Biochemist: Which surface does this antibody cover on its target, a bacterial DUF6883 domain-containing protein?

Structural biologist: A mixed one, where greasy and aromatic side chains sit among many basic ones and a few acids. VH covers most of it, and VL takes one edge. Everything we discuss, poses and binding outcomes alike, is computed from modelled complexes; nothing has been measured.

Biochemist: Here are the sequences, numbered straight along each chain.
Target: MKLPHADRLEIPKAKVVEYLLSSTHRAGRGKAGFFSAFGFQVSSWEALADALRQQARDNAVTLSEDTPFGTRYVIEGPLAASNGRQLQVRTVWFIDEGGQVPRFVTAYPLKRRMP
Starting design: VH: EVQLVQSGAEVKKPGASVKVSCKASGYTFKLNAYYWVRQAPGQGLEWIGEIVADTGFTNFNEKFKSRATLTVDTSTSTAYLELSSLRSEDTAVYYCAREIFLYYWGQGTLVTVSS VL: DIQMTQSPSSLSASVGDRVTITCKASQNVDKELAWFQQKPGKAPKGLIYSASKLASGVPSRFSGSGSGTDFTLTISSLQPEDFATYYCQQSLSLPFTFGQGTKVEIK

The predicted pose of the binder on its target:
Amino acid sequence: MKLPHADRLEIPKAKVVEYLLSSTHRAGRGKAGFFSAFGFQVSSWEALADALRQQARDNAVTLSEDTPFGTRYVIEGPLAASNGRQLQVRTVWFIDEGGQVPRFVTAYPLKRRMP
Amino acid sequence: EVQLVQSGAEVKKPGASVKVSCKASGYTFKLNAYYWVRQAPGQGLEWIGEIVADTGFTNFNEKFKSRATLTVDTSTSTAYLELSSLRSEDTAVYYCAREIFLYYWGQGTLVTVSS
Amino acid sequence: DIQMTQSPSSLSASVGDRVTITCKASQNVDKELAWFQQKPGKAPKGLIYSASKLASGVPSRFSGSGSGTDFTLTISSLQPEDFATYYCQQSLSLPFTFGQGTKVEIK
């Protein structure tokens, strides 16, 4: 099964800049350090957003779960880094009840990499 | 039916440690992150940290990072919060919750710290 | 950390009243804002997510609005079961933070 409506993925800039790439934000040290270590930068945040969209399009849904708010989708698979490396990540997307646009929730590294 | 069932109330002395359990049922444990939140008597809610069940990656509120340990046991679908070097201000109800919009909460565990 | 400030801290209202609670974030949280209801001795219960989306099974008298830094929870006609403490919570930046709460009491 693939993520429905994967051509219309919504990823707010603030999620990428303030959450995934923030050097001062200590949430999920692996997440912030992980993406930055693979060459993603705040100044070109669109590259990470595009990589997240491509990861969601290229990989099958690992889990779909209905909730009172809509449907949660978990997608595991490689994300292409700007430096040519492949990152194993889990992305979480959400389609609101009655909606058609998958909205980015979060991303986690599946394996922590040491420099 | 999704359920998070927590261990019973604890009474501790200052300087001790406490370990609260949170057993999940009715869904896939491994593909979720679990939050811990506390509420001191008559006070608001305070986020402690999160753990990703299958990878073991954690994020902490820096306030708790030196004293809090989050673990999981995937064989029993159980998440744990351990808080060390307890003080009277750690007296609170401790909640576990699932990542998904904090919709699914455990019933809470009262931890009382008194001499 | 993003501070979430609720207004008012408490209010008294009668059954049938329109109640409005505001929540202000110290910085932009887009629409990553949820509202919770908590009754004494109980865990919080989610009402609204993404600033304005109502959970399944939550009565339509509850509504949410706003984006960025200013958010509103409205109860169009207060019912006896709505007397509780309400919290907003941002989920854009870690640590996730809650407002200090708004206690809604019977007049």
The first edit is VH Leu31Lys + Thr55Val. Leu31, in CDR1, lies on the target's Thr62 and Leu63; Thr55, in CDR2, lies on its Leu110. What happens?

Structural biologist: Predicted affinity rises, and this becomes the best design so far. Lys31 still touches target Leu63 and gains a salt bridge with Glu76, despite having like-charged Arg90 nearby. Val55 touches Tyr108 as well as Leu110. Probably the lysine benefits from the acid and the valine from a greasy patch, but the two edits can't be separated.

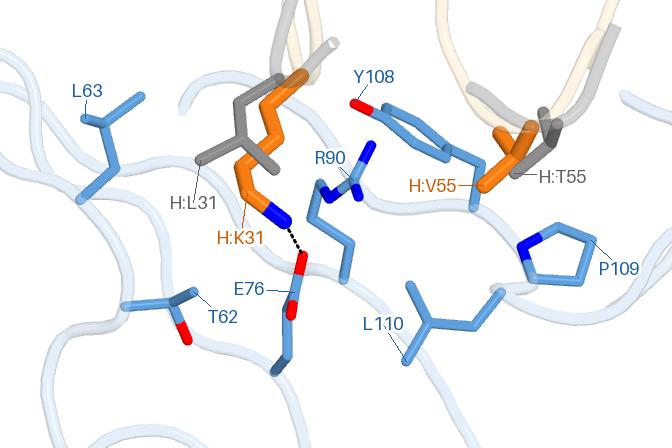
VH Leu31Lys + Thr55Val beside target Leu63, Glu76, Arg90, Tyr108 and Leu110, with old side chains gray, new ones orange and the target blue. Here and below, any dashes link polar atoms that lie close in one sampled model; the text follows the consensus of the predictions, so the two can differ.

Biochemist: Next, VH Val55Ser + Phe57Asn + Ile100Phe. Phe57, also in CDR2, reaches target residues from His25 to Ala27 plus Tyr108 and Pro109. Ile100, in CDR3, touches Thr67, Arg72 and Phe94.

Structural biologist: That design is predicted to bind worse, so the best stays put. Asn57 scarcely reaches Pro109, Phe100 keeps only Phe94, and Ser55 swaps its greasy contacts for Lys111. The likeliest reason is lost hydrophobic contact, though no single edit can be blamed.

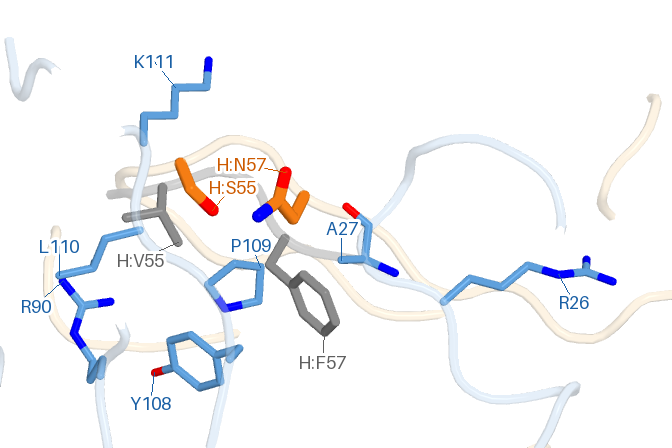
VH Val55Ser + Phe57Asn beside target Arg26, Ala27, Tyr108, Pro109, Leu110 and Lys111.

Biochemist: What about VH Val55Trp + Asn59Asp + Tyr103Gly? Asn59 makes only glancing contact with the target, while Tyr103 lies on its Pro68 and Phe69.

Structural biologist: No real change in predicted binding, so it isn't carried forward. Trp55 covers target Pro109, Leu110 and Lys111, and Asp59 forms a salt bridge with Lys31. Against that, Gly103 has no side chain to touch Pro68 or Phe69, and Phe57 leaves His25, Arg26 and Ala27. Gains and losses may simply cancel.

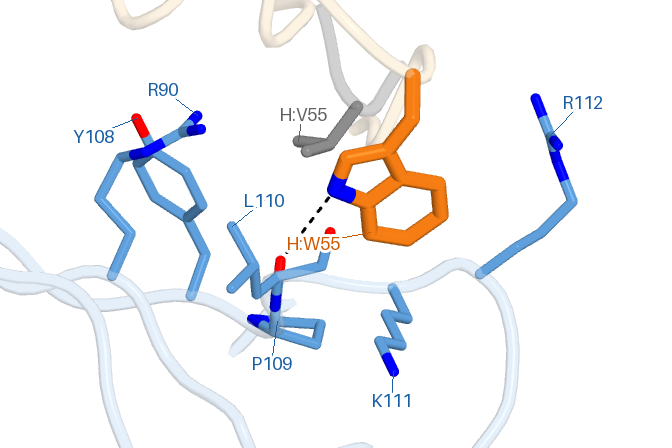
VH Val55Trp beside target Tyr108, Pro109, Leu110 and Lys111.

Biochemist: VH Asn59Trp + Phe101Tyr comes next. Phe101, in CDR3, sits on target Phe69 and Phe94.

Structural biologist: Again the model sees a design about level with the best, which stays as it was. Trp59 rests on target Gly30 and Lys31. Tyr101 adds an H-bond to Arg103 but gives up Phe69, and Phe57 again loses its contacts from His25 to Ala27. Here too, new contacts may be offset by lost ones.

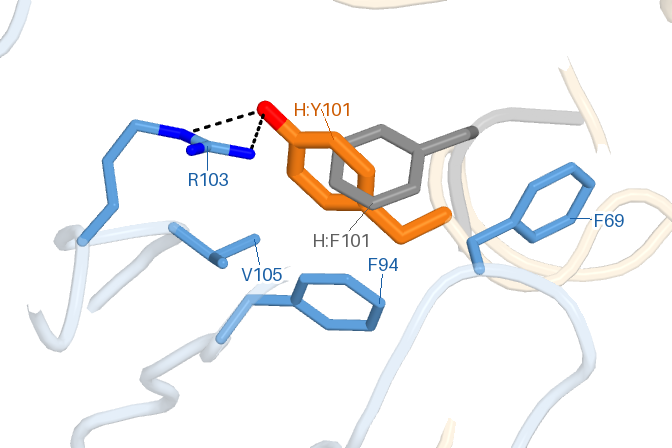
VH Phe101Tyr beside target Phe69, Phe94, Arg103 and Val105.

Biochemist: Now the same two VH edits with two in VL: VH Asn59Trp + Phe101Tyr, VL Ser56Lys + Leu94Phe. VL Ser56 touches target Pro68, and VL Leu94 touches Tyr19 and Thr24.

Structural biologist: This one is more likely to bind, by the model, and becomes the best design so far. VL Phe94 spreads over target Tyr19, Ala27 and Lys31, with a backbone H-bond to His25. VL Lys56 stays on Pro68. Since the VH pair alone changed little, the VL pair makes the difference in this setting; the larger aromatic contact of Phe94 is a plausible reason.

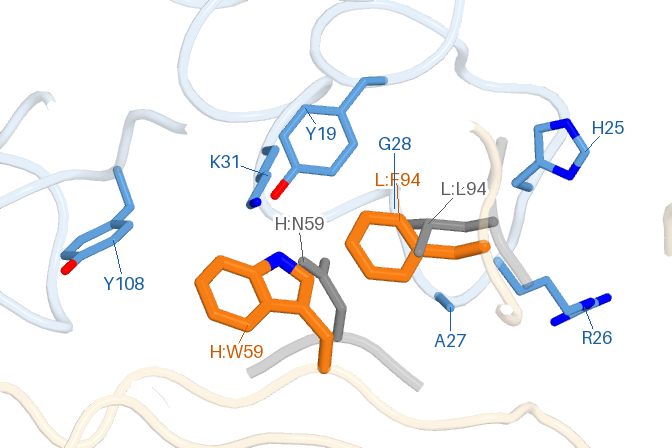
VH Asn59Trp and VL Leu94Phe beside target Tyr19, His25, Ala27, Lys31 and Tyr108.

Biochemist: Two more in VL: Ala55Val + Leu92Met. Ala55 touches target Phe69; Leu92, in CDR3, touches Ala14, Lys15 and Glu18.

Structural biologist: Predicted affinity falls sharply, and the edit is dropped. Val55 keeps Phe69, but Met92 holds only Ala14, and the whole pose shifts. Leucine may simply fit this spot better than the longer, more flexible methionine.

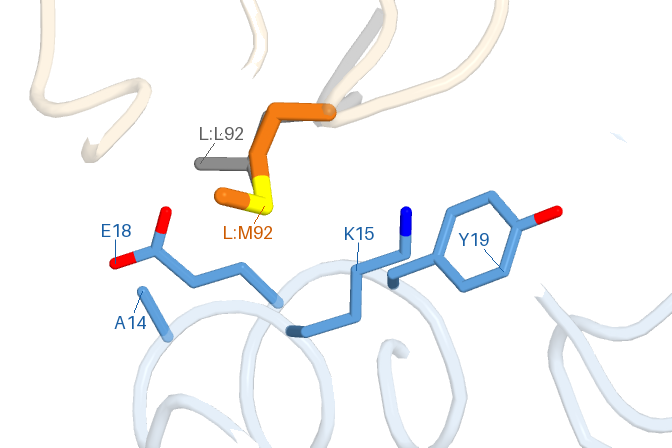
VL Leu92Met beside target Ala14, Lys15, Glu18 and Tyr19.

Biochemist: And VH Lys31His + VL Leu92Lys?

Structural biologist: Far less likely to bind, so the best is unchanged. The model settles on no pose it trusts, which leaves no new contacts to interpret. One possible factor is that histidine, mostly uncharged at neutral pH, is a weaker partner for target Glu76 than lysine.

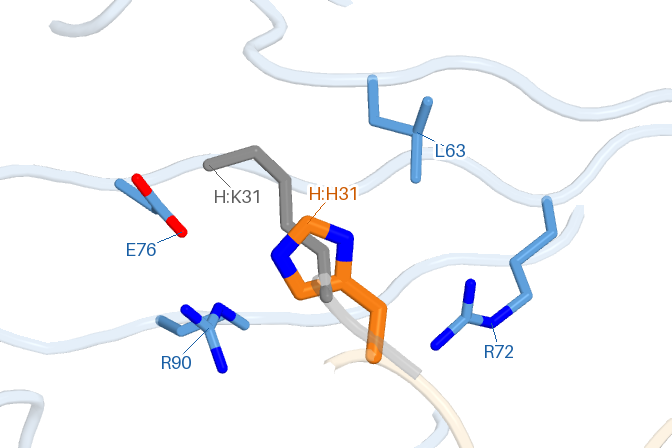
VH Lys31His beside target Leu63, Arg72, Glu76 and Arg90.

Biochemist: Then VH Val55Thr + VL Lys56Ser, which puts the starting residues back at both positions.

Structural biologist: The modelled interaction gets weaker, and neither edit is kept. Thr55 still touches target Leu110 and Ser56 still touches Pro68, so the direct contacts explain little. Elsewhere, VH Ile100 loses Val105 and VL Phe94 loses its backbone H-bond to His25.

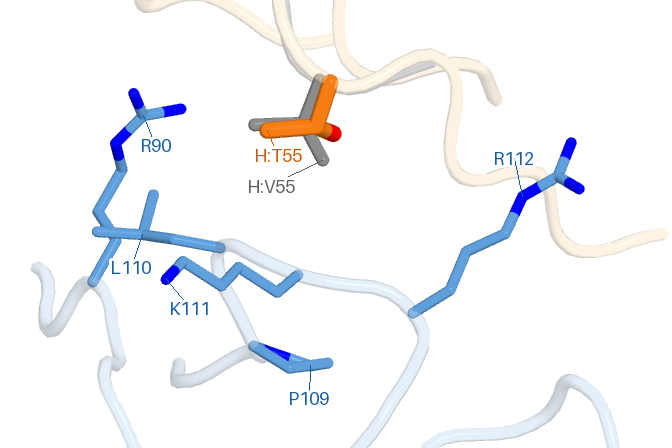
VH Val55Thr beside target Pro109, Leu110 and Lys111.

Biochemist: Next is VH Tyr34Ile + Phe57Trp, VL Ser93Asn. Tyr34 has no steady contact with the target, Phe57 now sits on Tyr108 and Pro109, and VL Ser93 H-bonds to His25.

Structural biologist: Predicted to bind more tightly, this is the new best design so far. Trp57 covers target Phe34, Tyr108, Pro109, Lys111 and Arg112, and H-bonds to the backbone of Pro109. VL Asn93 trades His25 for the backbone of Glu18. The broad aromatic surface of Trp57 likely helps, though the trio isn't separated.

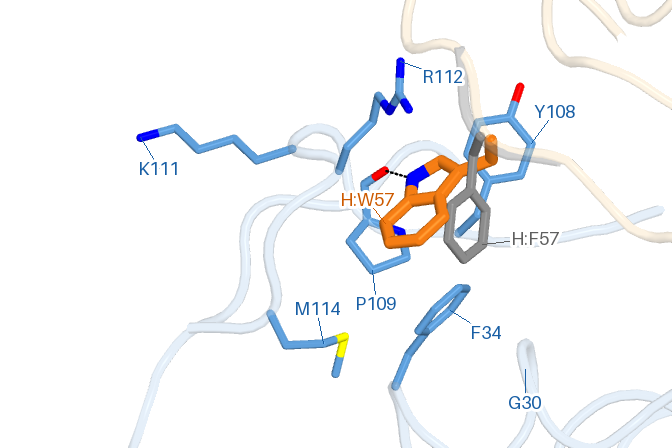
VH Phe57Trp beside target Phe34, Tyr108, Pro109, Lys111 and Arg112.

Biochemist: VH Ile100Leu + VL Ala55Thr + Asn93Ser follows, the last of these restoring the original serine.

Structural biologist: Predicted affinity rises again, so all three edits are carried forward. Leu100 keeps target Thr67, Phe69 and Phe94 but leaves Arg72. Thr55 barely meets Phe69, and Ser93 loses the H-bond to Glu18. VH Gly56 gains a backbone H-bond to Arg112, yet the contacts as a whole don't account for the improvement.

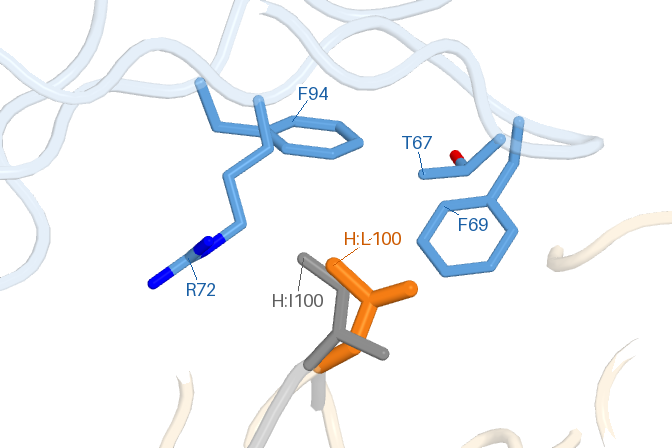
VH Ile100Leu beside target Thr67, Phe69, Arg72 and Phe94.

Biochemist: How does VH Lys30Arg + VL Leu92Asp do? Lys30 only brushes target Leu63.

Structural biologist: Much worse, by prediction, and the best stays. Arg30 behaves like Lys30, but Asp92 loses target Lys15 and Glu18 and hardly reaches Ala14. A short, charged side chain probably can't replace leucine's greasy contact.

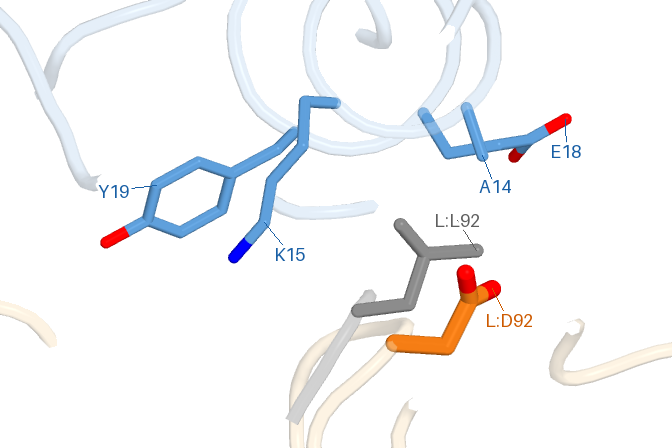
VL Leu92Asp beside target Ala14, Lys15, Glu18 and Tyr19.

Biochemist: Four together: VH Asp54Leu + Gly56Glu, VL Asn28Lys + Ser50Arg. Asp54 forms a salt bridge with target Arg90, and VL Ser50 sits near Arg103.

Structural biologist: The modelled interaction weakens greatly, so none is kept. Leu54 can't pair with target Arg90. Glu56 does gain a salt bridge with Arg112, but VL Arg50 crowds like-charged Arg103. Charge mismatch is a reasonable suspect, with no way to single out one edit.

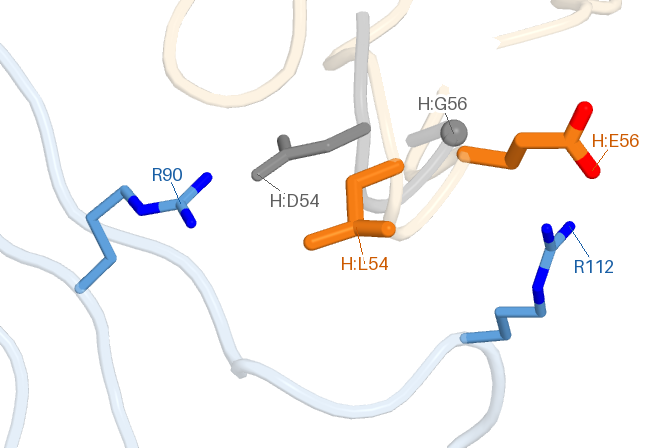
VH Asp54Leu + Gly56Glu beside target Arg90 and Arg112.

Biochemist: Another four: VH Tyr27His + Asn32Arg, VL Asn28Met + Thr55Met. Asn32 H-bonds to target Glu65 and Arg72.

Structural biologist: Predicted binding hardly moves, and the best design so far stands. Arg32 forms a salt bridge with target Glu65 but faces like-charged Arg72, which may even out. VL Met55 settles on Phe69, while VH Thr28 loses its contacts with Leu63 and Glu65.

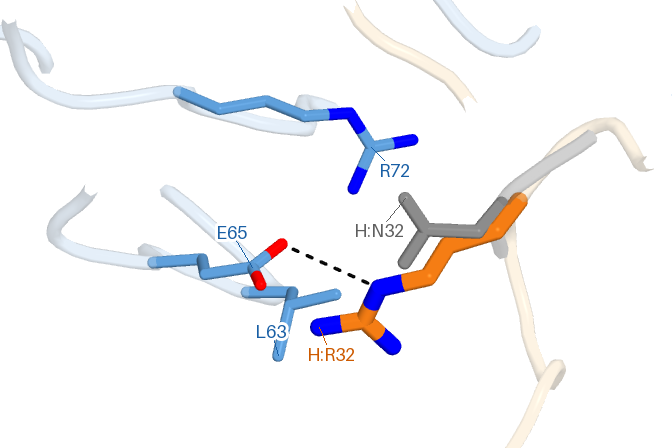
VH Asn32Arg beside target Leu63, Glu65 and Arg72.

Biochemist: Asn32Arg returns in VH Asn32Arg + Tyr104Ser, VL Thr55Arg + Pro95Leu. Tyr104 lies on target Pro68.

Structural biologist: This time the design is predicted to bind more weakly, and it is set aside. Arg32 has the same mixed surroundings, while Ser104 loses target Pro68. That lost aromatic contact may contribute, but the other edits changed too.

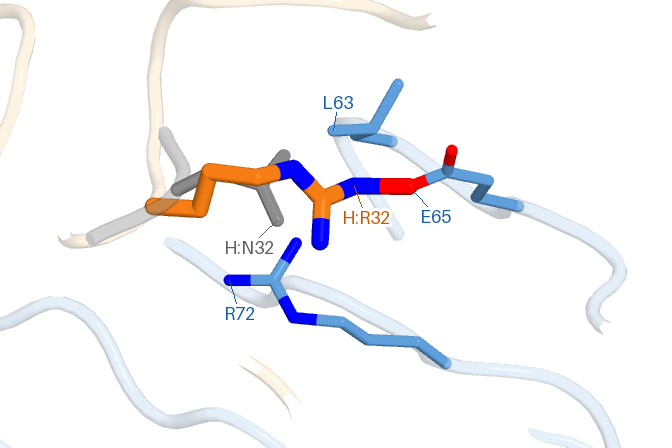
VH Asn32Arg, in this second combination, beside target Leu63, Glu65 and Arg72.

Biochemist: VH Lys31Asp + Tyr103Leu + Tyr104Phe reverses the charge at 31.

Structural biologist: It is less likely to bind, by the model, so Lys31 and both tyrosines remain. Asp31 gains a salt bridge with target Arg72 but loses the one with Glu76. Leu103 and Phe104 both touch Phe69, and neither holds Pro68. Putting an acid near Glu76 is a likely drawback.

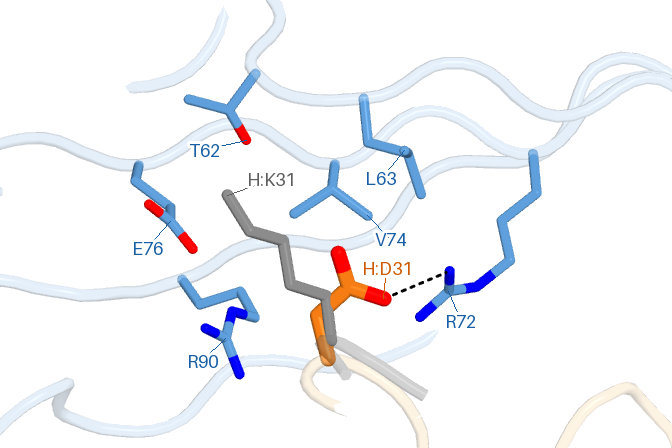
VH Lys31Asp beside target Leu63, Arg72, Glu76 and Arg90.

Biochemist: And VL Asp30Leu + Leu92Tyr + Phe94Leu? Asp30 touches target Ala14.

Structural biologist: Predicted affinity drops a long way, and the best is unchanged. Tyr92 H-bonds to the backbone of target Ala14 but loses Lys15. Leu94 gives up Tyr19, Lys31 and the backbone H-bond to His25, keeping just Ala27. Reduced aromatic contact at 94 could be part of it.

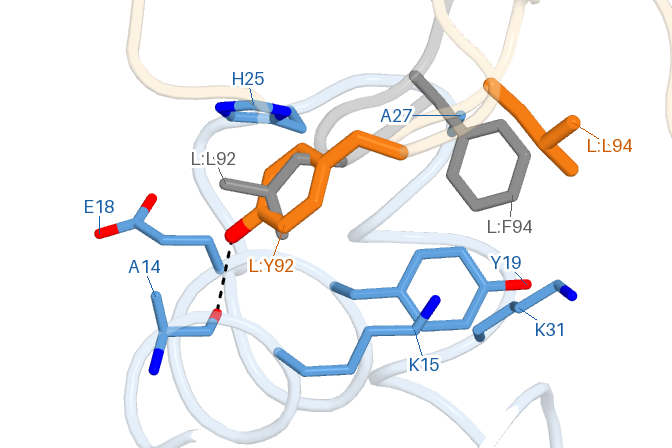
VL Leu92Tyr + Phe94Leu beside target Ala14, Lys15, Glu18, Tyr19, His25, Ala27 and Lys31.

Biochemist: So which design ends up on top?

Structural biologist: The one that took in VH Ile100Leu + VL Ala55Thr + Asn93Ser. It is predicted to bind far better than the start.
Final design: VH: EVQLVQSGAEVKKPGASVKVSCKASGYTFKKNAIYWVRQAPGQGLEWIGEIVADVGWTWFNEKFKSRATLTVDTSTSTAYLELSSLRSEDTAVYYCARELYLYYWGQGTLVTVSS VL: DIQMTQSPSSLSASVGDRVTITCKASQNVDKELAWFQQKPGKAPKGLIYSASKLTKGVPSRFSGSGSGTDFTLTISSLQPEDFATYYCQQSLSFPFTFGQGTKVEIK

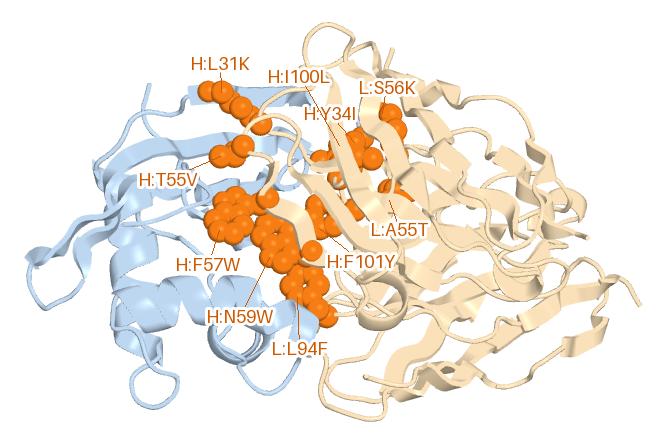
The whole final complex, target pale blue and binder pale orange, with side chains that differ from the start as orange spheres.

Biochemist: What does this target want from a binder?

Structural biologist: At VH 31, the predictions favor lysine, close to target Glu76; leucine, histidine and aspartate all sit in weaker designs. VH 55 favors a greasy valine over serine or threonine, with tryptophan about level. VH 57 favors a broad aromatic, tryptophan above all, and asparagine appears only in a weaker design.

In VH CDR3, keep Leu100 and the aromatics at 101, 103 and 104 against target Pro68, Phe69 and Phe94, though the evidence at 103 is mixed. In VL, keep Leu92: methionine, lysine, aspartate and tyrosine all came with large predicted losses, always alongside other edits. Phe94 is favored over leucine.

Avoid losing the acid at VH 54, which pairs with target Arg90, or adding a base at VL 50, near Arg103. Those two warnings rest on a single combined design, so hold them loosely. Arginine at VH 32 brings no predicted gain. Most edits were tested in groups, so these are leanings to test one at a time.